Interviewer: The target is a transposase from Actinomycetaceae, possibly just one domain of it. Its helices mix greasy side chains with charged ones, so how does a binder cover the first kind without stranding the second away from water? Ours is a nanobody, numbered sequentially like the target rather than by an antibody scheme.

The target sequence: MSEKKPRKSYTPEFRRDAASIVIDQGVRIVSVAHELGVGEALLGRWVKHERERRQAEETGTPTTAFTC

The starting nanobody: QVQLQESGGGLVQPGGSLRLSCAASGSTSSILREGWYRQAPGKQRELVAAIFRGGGTDYADSVKGRFTISRDNAKNTVYLQMNSLKPEDTAVYYCTALTLRGARHYWGQGTQVTVSS

Backbone model:
């Protein structure tokens, strides 16, 4: 059995798409995390960051430069 | 870029069975999840069953134990086996596919399932 974790260098596009599956399509974090091989906590942070980024874009407030 | 074609709907008596099929074509390698939604007249569309690329499944409580979702990867086809059908299962059933890239949801045209009492 191999339980190798994915490499830690996810692209910004991958992170945003994964978060968008949760936010826009209503798929539970546990399900998306299991399918993508990403930790639930990490995906949760991606979801939080994406929500914050969208809020800042709506109001014009600058976002932080990184997504972890 | 994903096209979905449903089949297998029809009229069935209570307690009967139907098997729905959904053939996917186009950019199918990007599909993360496939599934079935249904919508009865005057009701909101609801998830019936879903299957992820990795094989995980999810079912609405109202169909657990009666419906089974499965996938034939060689044919790019997802099946919904519907057993012990009830009049309340009457609805238009839509096949769906969710792609990771772009987080996009694709829909088929729908197939009518009617369970006559």
């Amino acid at each position: 059995m191999s339980e190798k974790k994915p490499r830690k260098s996810y692209t910004p596009e991958f992170r945003r798409d994964a978060a968008s599956i949760v936010i826009d399509q209503g798929v539970r974090i546990v399900s998306v995390a299991h399918e993508l091989g990403v930790g639930e906590a990490l995906l949760g942070r991606w979801v939080k960051h994406e929500r914050e980024r969208r809020q800042a874009e709506e109001t014009g407030t600058p976002t932080t430069a990184f997504t972890c | 870029q994903v096209q979905l074609q449903e089949s297998g709907g029809g009229l069935v008596q209570p307690g009967g069975s139907l098997r729905l099929s959904c053939a996917a074509s186009g950019s199918t390698s990007s599909i993360l999840r496939e599934g079935w939604y249904r919508q009865a007249p005057g009701k909101q569309r609801e998830l019936v069953a879903a299957i992820f690329r990795g094989g995980g499944t999810d079912y609405a409580d109202s169909v657990k134990g009666r419906f089974t979702i499965s996938r034939d990867n060689a044919k790019n086809t997802v099946y919904l086996q519907m057993n012990s059908l009830k009049p309340e299962d009457t609805a238009v059933y839509y096949c769906t596919a969710l792609t990771l890239r772009g987080a996009r949801h694709y829909w088929g045209q729908g197939t009518q399932v009617t369970v006559s009492s």

Designer: It needs to match both shape and polarity. Every structure and outcome here is a computed prediction, untested by experiment. Each variant is compared with the reference, the best design so far.

Interviewer: Take the nanobody mutations aspartate 58 to asparagine in CDR2, with threonine 99 to proline and glycine 102 to lysine in CDR3.

Designer: The starting design has no reliable placement on the target, so these residues have no known partners. The modelled interface deteriorates. The variant is also unplaced, leaving no contacts to explain why.

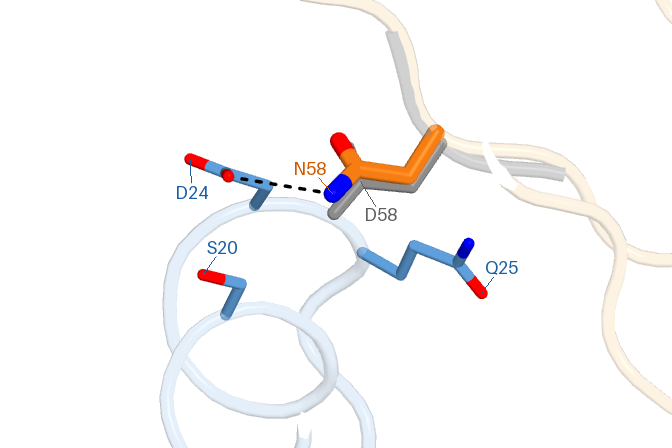
Aspartate 58 to asparagine, with the old binder overlaid on the new pose and target Ser20, Asp24 and Gln25 drawn; in close-ups, old side chains are gray, new ones orange and target residues blue. Dashes in these pictures mark polar contacts in a single prediction; the description keeps to bonds found in a majority of the models.

Interviewer: What about glycine 54 to serine and histidine 105 to isoleucine?

Designer: Again, neither starts with a known partner. Predicted affinity rises sharply, and a credible pose appears. Ser54 hydrogen-bonds to target Glu35, including through the backbone, while Ile105 rests against target Gln25. A hydroxyl suits a carboxylate, and isoleucine offers nonpolar surface, so either could help. This becomes the reference.

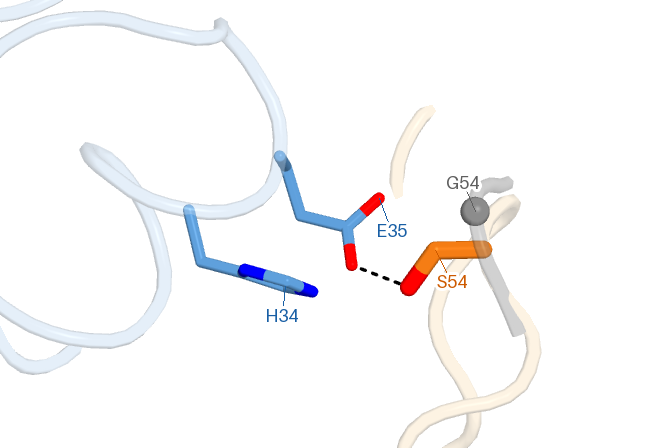
Glycine 54 to serine, with target His34 and Glu35.

Interviewer: Next are leucine 98 to glutamine, leucine 100 to tyrosine and isoleucine 105 to glutamine.

Designer: Leu98 and Ile105 lie against target Gln25, and Leu100 against target Phe14, Asp17, Ile21 and Leu36. The modelled interaction gets much weaker, with no dependable pose. Adding polar groups at three nonpolar contacts probably costs too much.

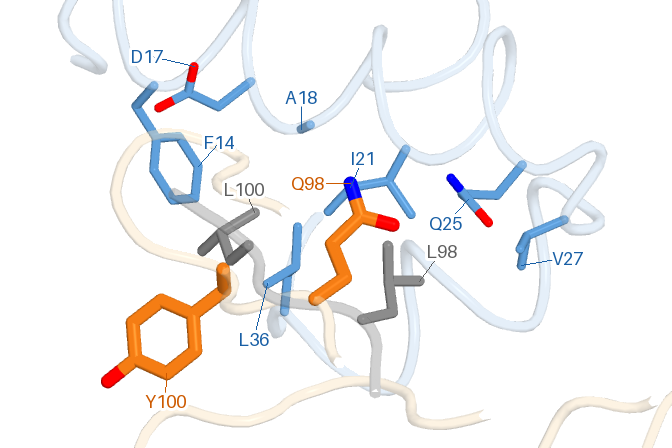
Leucine 100 to tyrosine and leucine 98 to glutamine, with target Phe14, Ile21, Gln25 and Leu36.

Interviewer: And glycine 56 to arginine alone?

Designer: Gly56 has no consistent contact with the target. The mutation is predicted to strengthen binding and is carried forward. Arg56 only grazes target Ser31 and Glu35, so the gain may come from placing positive charge near that glutamate.

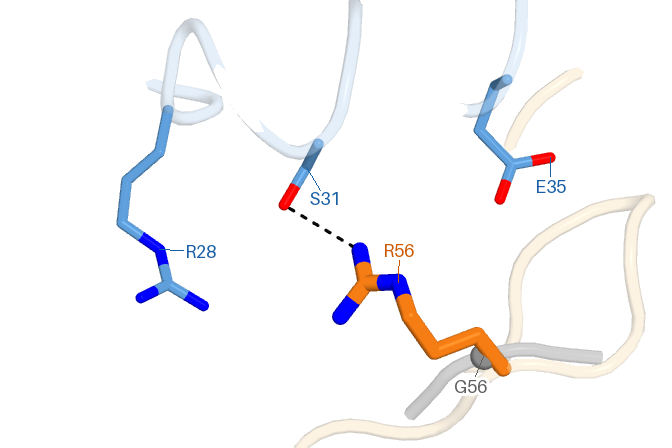
Glycine 56 to arginine, with target Arg28, Ser31 and Glu35.

Interviewer: Suppose we combine phenylalanine 52 to proline, leucine 98 to tyrosine and leucine 100 to isoleucine.

Designer: Phe52 covers target Val27, Ser31 and Glu35, Leu98 meets Gln25, and Leu100 occupies the hydrophobic patch around Phe14. The combination is computed to be highly unfavorable, and the pose becomes uncertain. Proline removes a broad ring and constrains the backbone, though either leucine replacement could also be responsible.

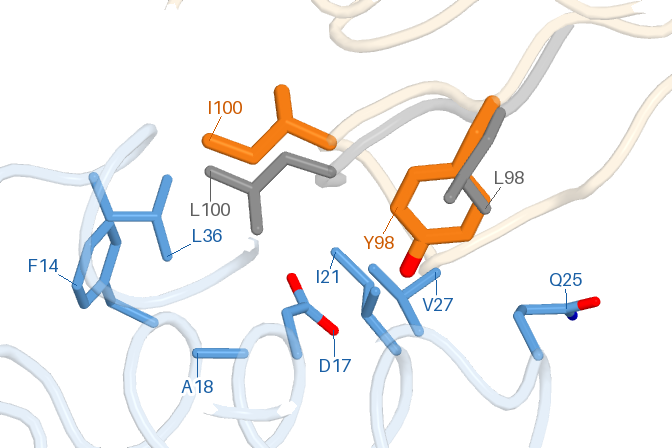
Leucine 100 to isoleucine and leucine 98 to tyrosine, overlaid on the earlier pose, with target Phe14, Ile21, Gln25 and Leu36.

Interviewer: How do leucine 98 to proline and arginine 104 to lysine fare?

Designer: Both residues reach target Gln25, the arginine only marginally. Predicted affinity falls steeply, and no trustworthy contacts remain. Lysine preserves the charge, so I suspect the proline, which shortens the side chain and removes a backbone hydrogen-bond donor.

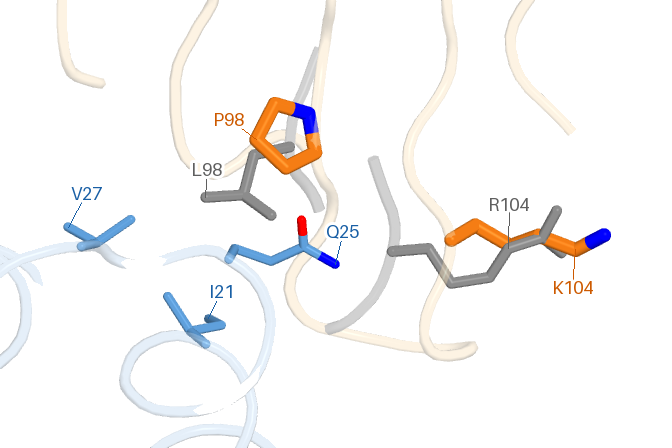
Leucine 98 to proline and arginine 104 to lysine, overlaid on the earlier pose, with target Ile21, Gln25 and Val27.

Interviewer: Then arginine 56 to tyrosine, leucine 98 to aspartate and leucine 100 to isoleucine?

Designer: Arg56 skims target Ser31 and Glu35, while the leucines sit at Gln25 and the hydrophobic patch. The modelled interface deteriorates badly, losing its defined pose. Removing charge near Glu35, introducing it at a nonpolar contact and shifting the branch at position 100 are all plausible costs.

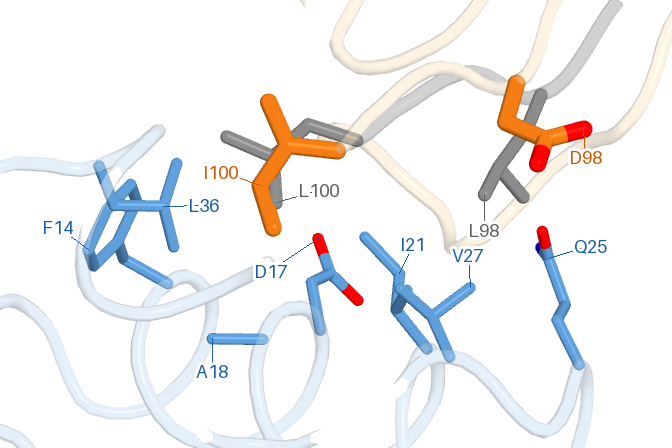
Leucine 100 to isoleucine and leucine 98 to aspartate, with target Phe14, Ile21, Gln25 and Leu36.

Interviewer: Consider leucine 32 to tryptophan in CDR1, leucine 100 to phenylalanine and arginine 101 to lysine.

Designer: Leu32 contacts target Ile21 and Glu35, Leu100 sits in the patch, and Arg101 brushes Asp17. The modelled interaction gets stronger, making this the reference. Trp32 adds target Val32 to those contacts, Phe100 adds Ala18, and Lys101 still brushes Asp17. Elsewhere, nanobody Asp58 gains a hydrogen bond to target Ser31, while Phe52 loses Val27 and Ser54 loses its backbone bond to Glu35. The larger rings probably cover the hydrophobic surface better, but their contributions cannot be separated.

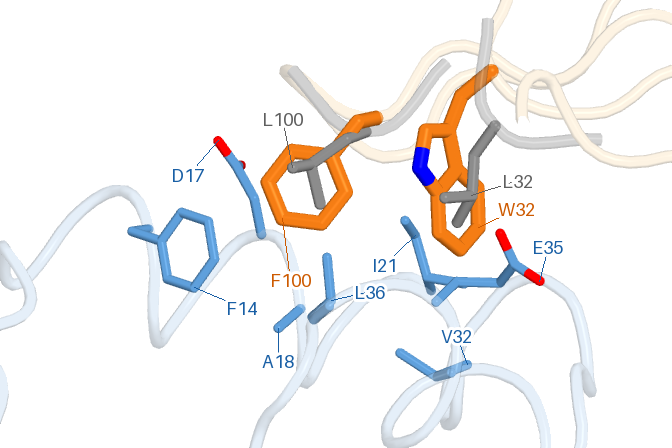
Leucine 100 to phenylalanine and leucine 32 to tryptophan, with target Phe14, Ala18, Ile21, Val32 and Leu36.

Interviewer: What does alanine 103 to valine do?

Designer: Ala103 nestles against target Ser20 and Ile21, with a backbone hydrogen bond to Gln25. This single mutation is predicted to weaken binding greatly, and the nanobody has no settled position. There is probably too little room for a branched side chain.

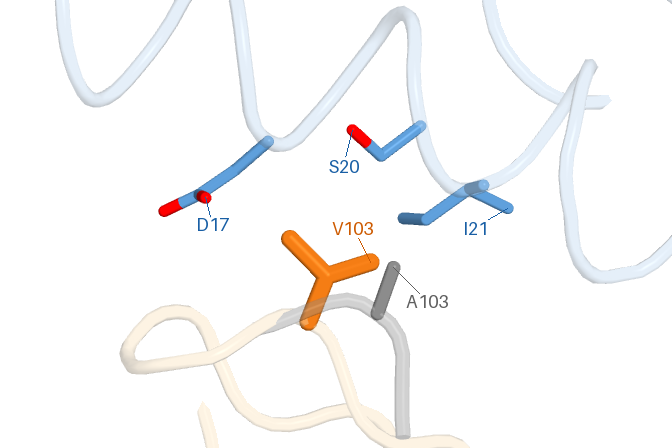
Alanine 103 to valine, with target Asp17, Ser20 and Ile21.

Interviewer: And arginine 33 to proline with isoleucine 105 to asparagine?

Designer: Arg33 just reaches target Val27, and Ile105 leans on Gln25. Predicted affinity falls a long way, and the pose is unresolved. Proline could distort the backbone beside Trp32, or asparagine could be a poor substitute for a nonpolar contact.

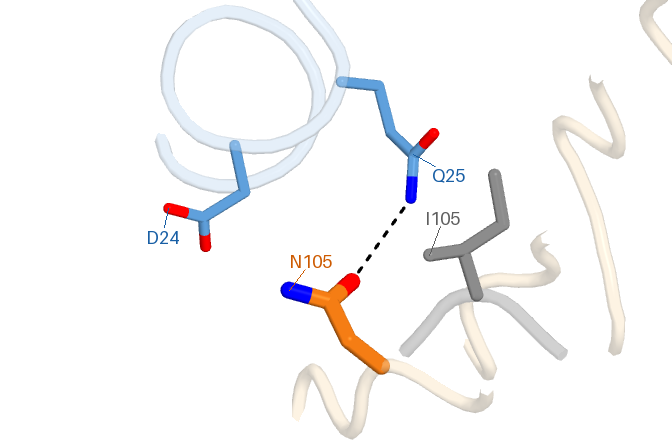
Isoleucine 105 to asparagine, with target Asp24 and Gln25.

Interviewer: Now tryptophan 32 to phenylalanine, arginine 56 to tyrosine and phenylalanine 100 to lysine.

Designer: Trp32 spans target Ile21, Val32 and Glu35, and Phe100 fills the patch. In this reference, Arg56 lies against target His34, hydrogen-bonds to it and forms a salt bridge with Glu35. The set is computed to be strongly unfavorable, with no convincing pose. Likely costs are a smaller ring, a lost salt bridge and a charge among greasy residues.

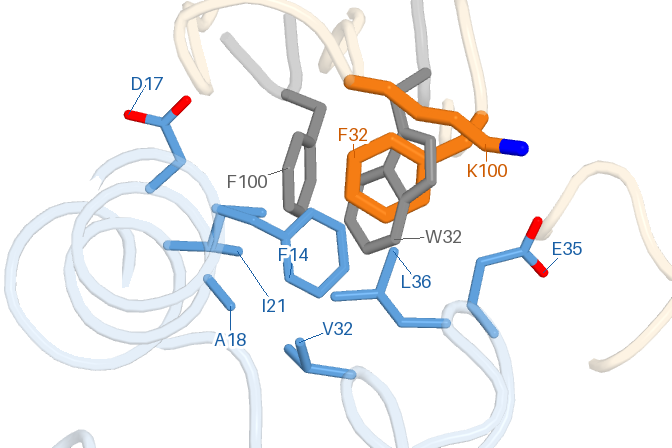
Tryptophan 32 to phenylalanine and phenylalanine 100 to lysine, with target Phe14, Ile21, Val32 and Leu36.

Interviewer: What happens with phenylalanine 52 to histidine and threonine 99 to alanine?

Designer: Phe52 rests on target Glu35, and Thr99 has a glancing contact with Ile21. The modelled interface deteriorates severely, and its geometry is uncertain. Histidine may cover less surface, or threonine may support the CDR3 conformation; the contacts don't settle it.

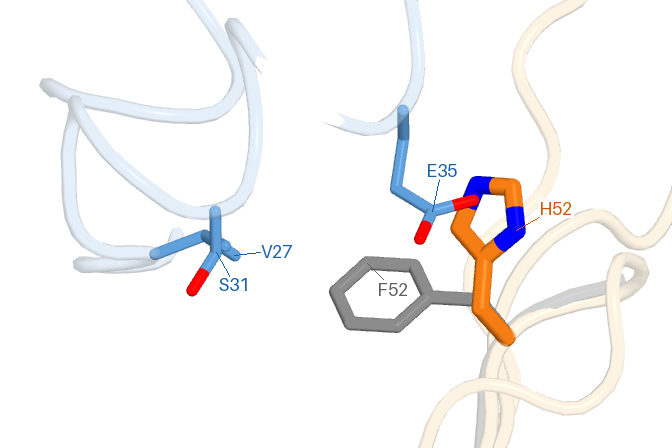
Phenylalanine 52 to histidine, overlaid on the earlier pose, with target Val27, Ser31 and Glu35.

Interviewer: How about tryptophan 32 to leucine, aspartate 58 to tyrosine and phenylalanine 100 to tyrosine?

Designer: The two rings flank target Ile21, while Asp58 forms a salt bridge with target Arg28 and a hydrogen bond to Ser31. The modelled interaction gets far weaker, without a reliable pose. Leu32 is accommodated in earlier references, so I lean toward the lost charge pair or a hydroxyl entering the hydrophobic patch.

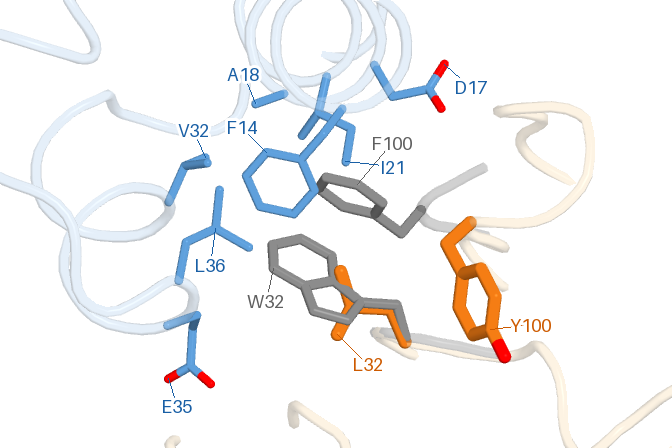
Phenylalanine 100 to tyrosine and tryptophan 32 to leucine, overlaid on the earlier pose, with target Phe14, Ile21, Val32 and Leu36.

Interviewer: Take aspartate 58 to isoleucine and arginine 104 to serine.

Designer: Asp58 holds target Arg28 and Ser31, whereas Arg104 hardly meets Gln25. Together they are predicted to weaken binding substantially, leaving the placement unclear. Isoleucine can make neither of the aspartate's polar interactions, which seems the likelier cause, although Arg104 is replaced in an earlier losing variant too.

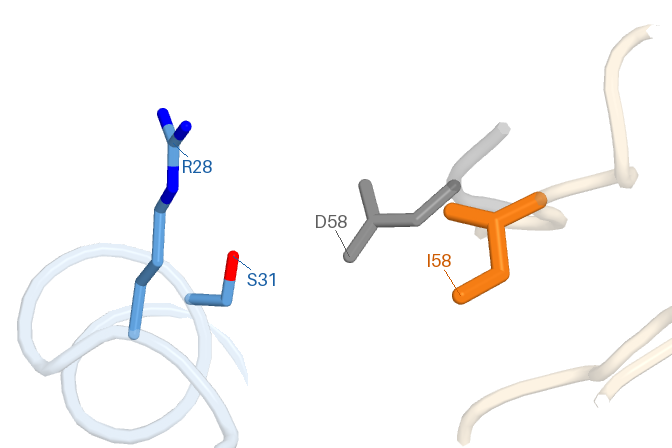
Aspartate 58 to isoleucine, with target Arg28 and Ser31.

Interviewer: And tryptophan 32 to histidine with phenylalanine 52 to valine?

Designer: Both rings lie against target Glu35, and Trp32 also reaches Ile21 and Val32. Predicted affinity falls heavily, and no pose stands out. Shrinking both side chains probably leaves this helix poorly covered.

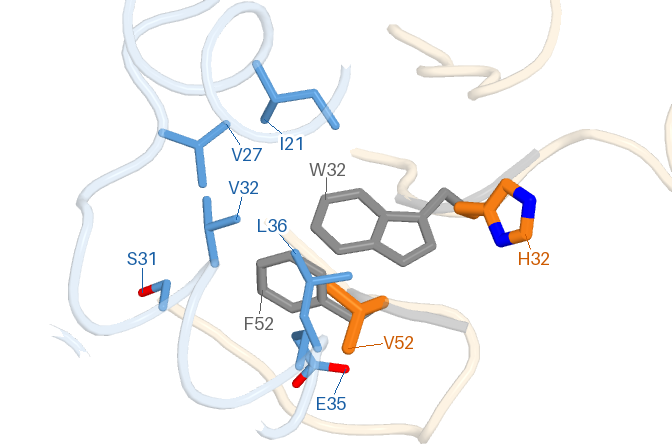
Tryptophan 32 to histidine and phenylalanine 52 to valine, overlaid on the earlier pose, with target Ile21, Val32 and Glu35.

Interviewer: What of phenylalanine 52 to arginine and phenylalanine 100 to leucine?

Designer: The first meets target Glu35, the second the hydrophobic patch. This pair is computed to be very unfavorable, with no secure placement. Leucine serves at position 100 in earlier references, so suspicion falls on Arg52. A nearby glutamate does not guarantee that a positive charge can replace a ring.

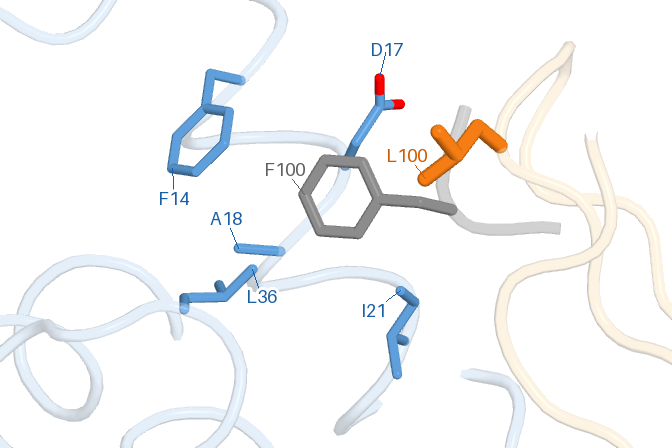
Phenylalanine 100 to leucine, overlaid on the earlier pose, with target Phe14, Ala18, Ile21 and Leu36.

Interviewer: And glycine 102 to tyrosine by itself?

Designer: Gly102 makes a backbone hydrogen bond to target Asp17. Predicted affinity is essentially unchanged, so the reference stays. Tyr102 keeps that bond, and nanobody Arg56 picks up packing and a hydrogen bond with target Ser31. The side chain at 102 probably matters little because the backbone makes the contact.

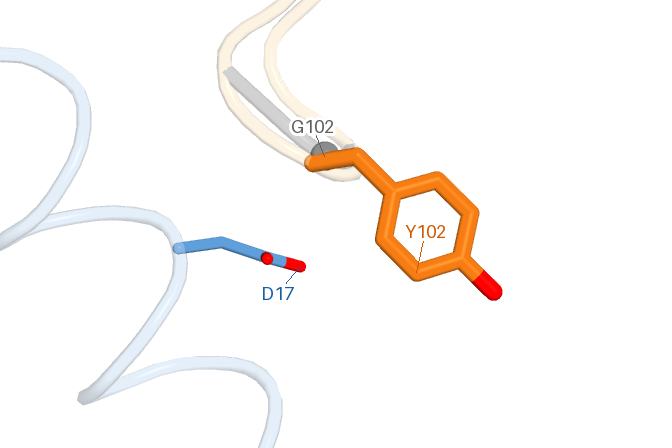
Glycine 102 to tyrosine, with target Asp17.

Interviewer: Next, phenylalanine 52 to glycine, arginine 56 to lysine and glycine 102 to asparagine.

Designer: Phe52 contacts target Glu35, Arg56 engages His34 and Glu35, and Gly102 bonds to Asp17. The modelled interface deteriorates markedly. Asn102 keeps the backbone bond, but Gly52 and Lys56 only skim Glu35, and nanobody Asp58 loses its salt bridge with target Arg28. The damage therefore seems to lie in CDR2, where retaining a positive charge does not preserve the network.

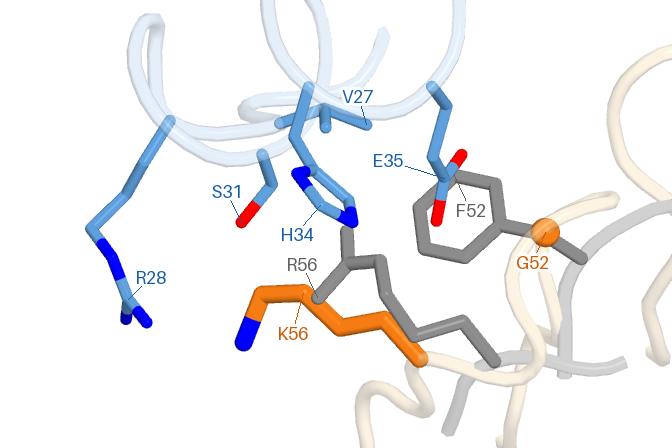
Arginine 56 to lysine and phenylalanine 52 to glycine, with target Arg28, Ser31, His34 and Glu35.

Interviewer: What about serine 54 to tyrosine and lysine 101 to phenylalanine?

Designer: Ser54 hydrogen-bonds to target Glu35, and Lys101 lightly touches Asp17. The modelled interaction gets much weaker, and the pose is no longer credible. Tyrosine may carry its hydroxyl too far to keep the bond, and phenylalanine removes a positive charge near Asp17.

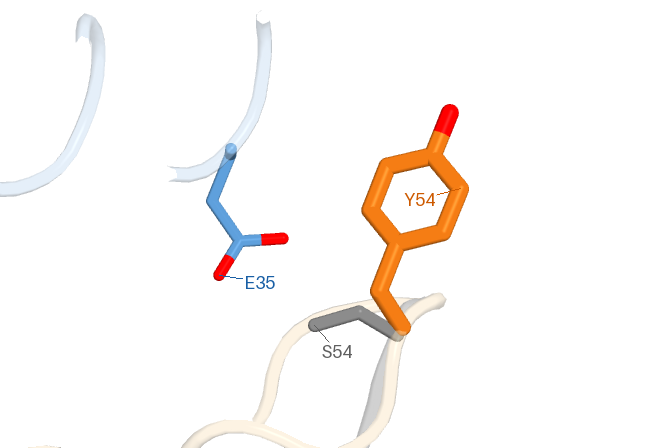
Serine 54 to tyrosine, overlaid on the earlier pose, with target Glu35.

Interviewer: Which design comes out best overall?

Designer: The one carrying Trp32, Ser54, Arg56, Phe100, Lys101 and Ile105. Its interface is confidently modelled, and its predicted affinity is far above that of the start.

Its sequence: QVQLQESGGGLVQPGGSLRLSCAASGSTSSIWREGWYRQAPGKQRELVAAIFRSGRTDYADSVKGRFTISRDNAKNTVYLQMNSLKPEDTAVYYCTALTFKGARIYWGQGTQVTVSS

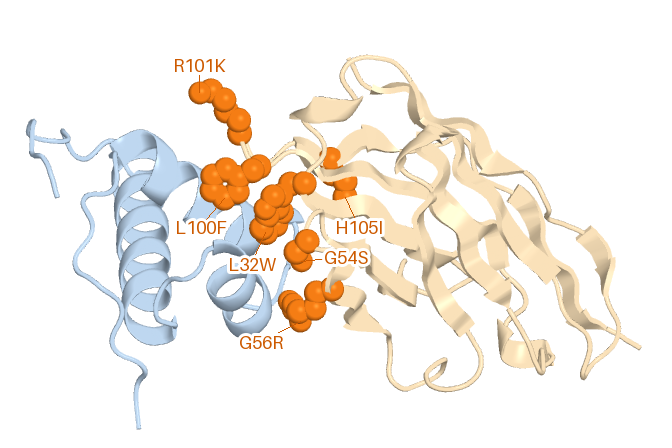
The whole final complex, target pale blue and binder pale orange, with side chains that differ from the start as orange spheres.

Interviewer: So what does this target want from a binder?

Designer: The predictions favor hydrophobic cover bordered by matched polar groups. Nanobody Phe100 fills the patch of target Phe14, Ala18, Ile21 and Leu36, with Trp32 extending across Ile21 and Val32. Leu98 and Ile105 supply nonpolar contacts to target Gln25. Position 103 favors a small residue, while position 102 tolerates a large one and bonds to target Asp17 through its backbone.

In CDR2, they favor an aromatic ring at 52 and a short hydrogen-bond donor at 54 against target Glu35, arginine at 56 for His34 and Glu35, and an acid at 58 for Arg28 and Ser31.

They argue against branching at 103, polar or charged replacements at the nonpolar contacts, prolines in these loops and dismantling the CDR2 network. Only the warning at 103 rests on a single mutation; the others are inferred from mutations made together.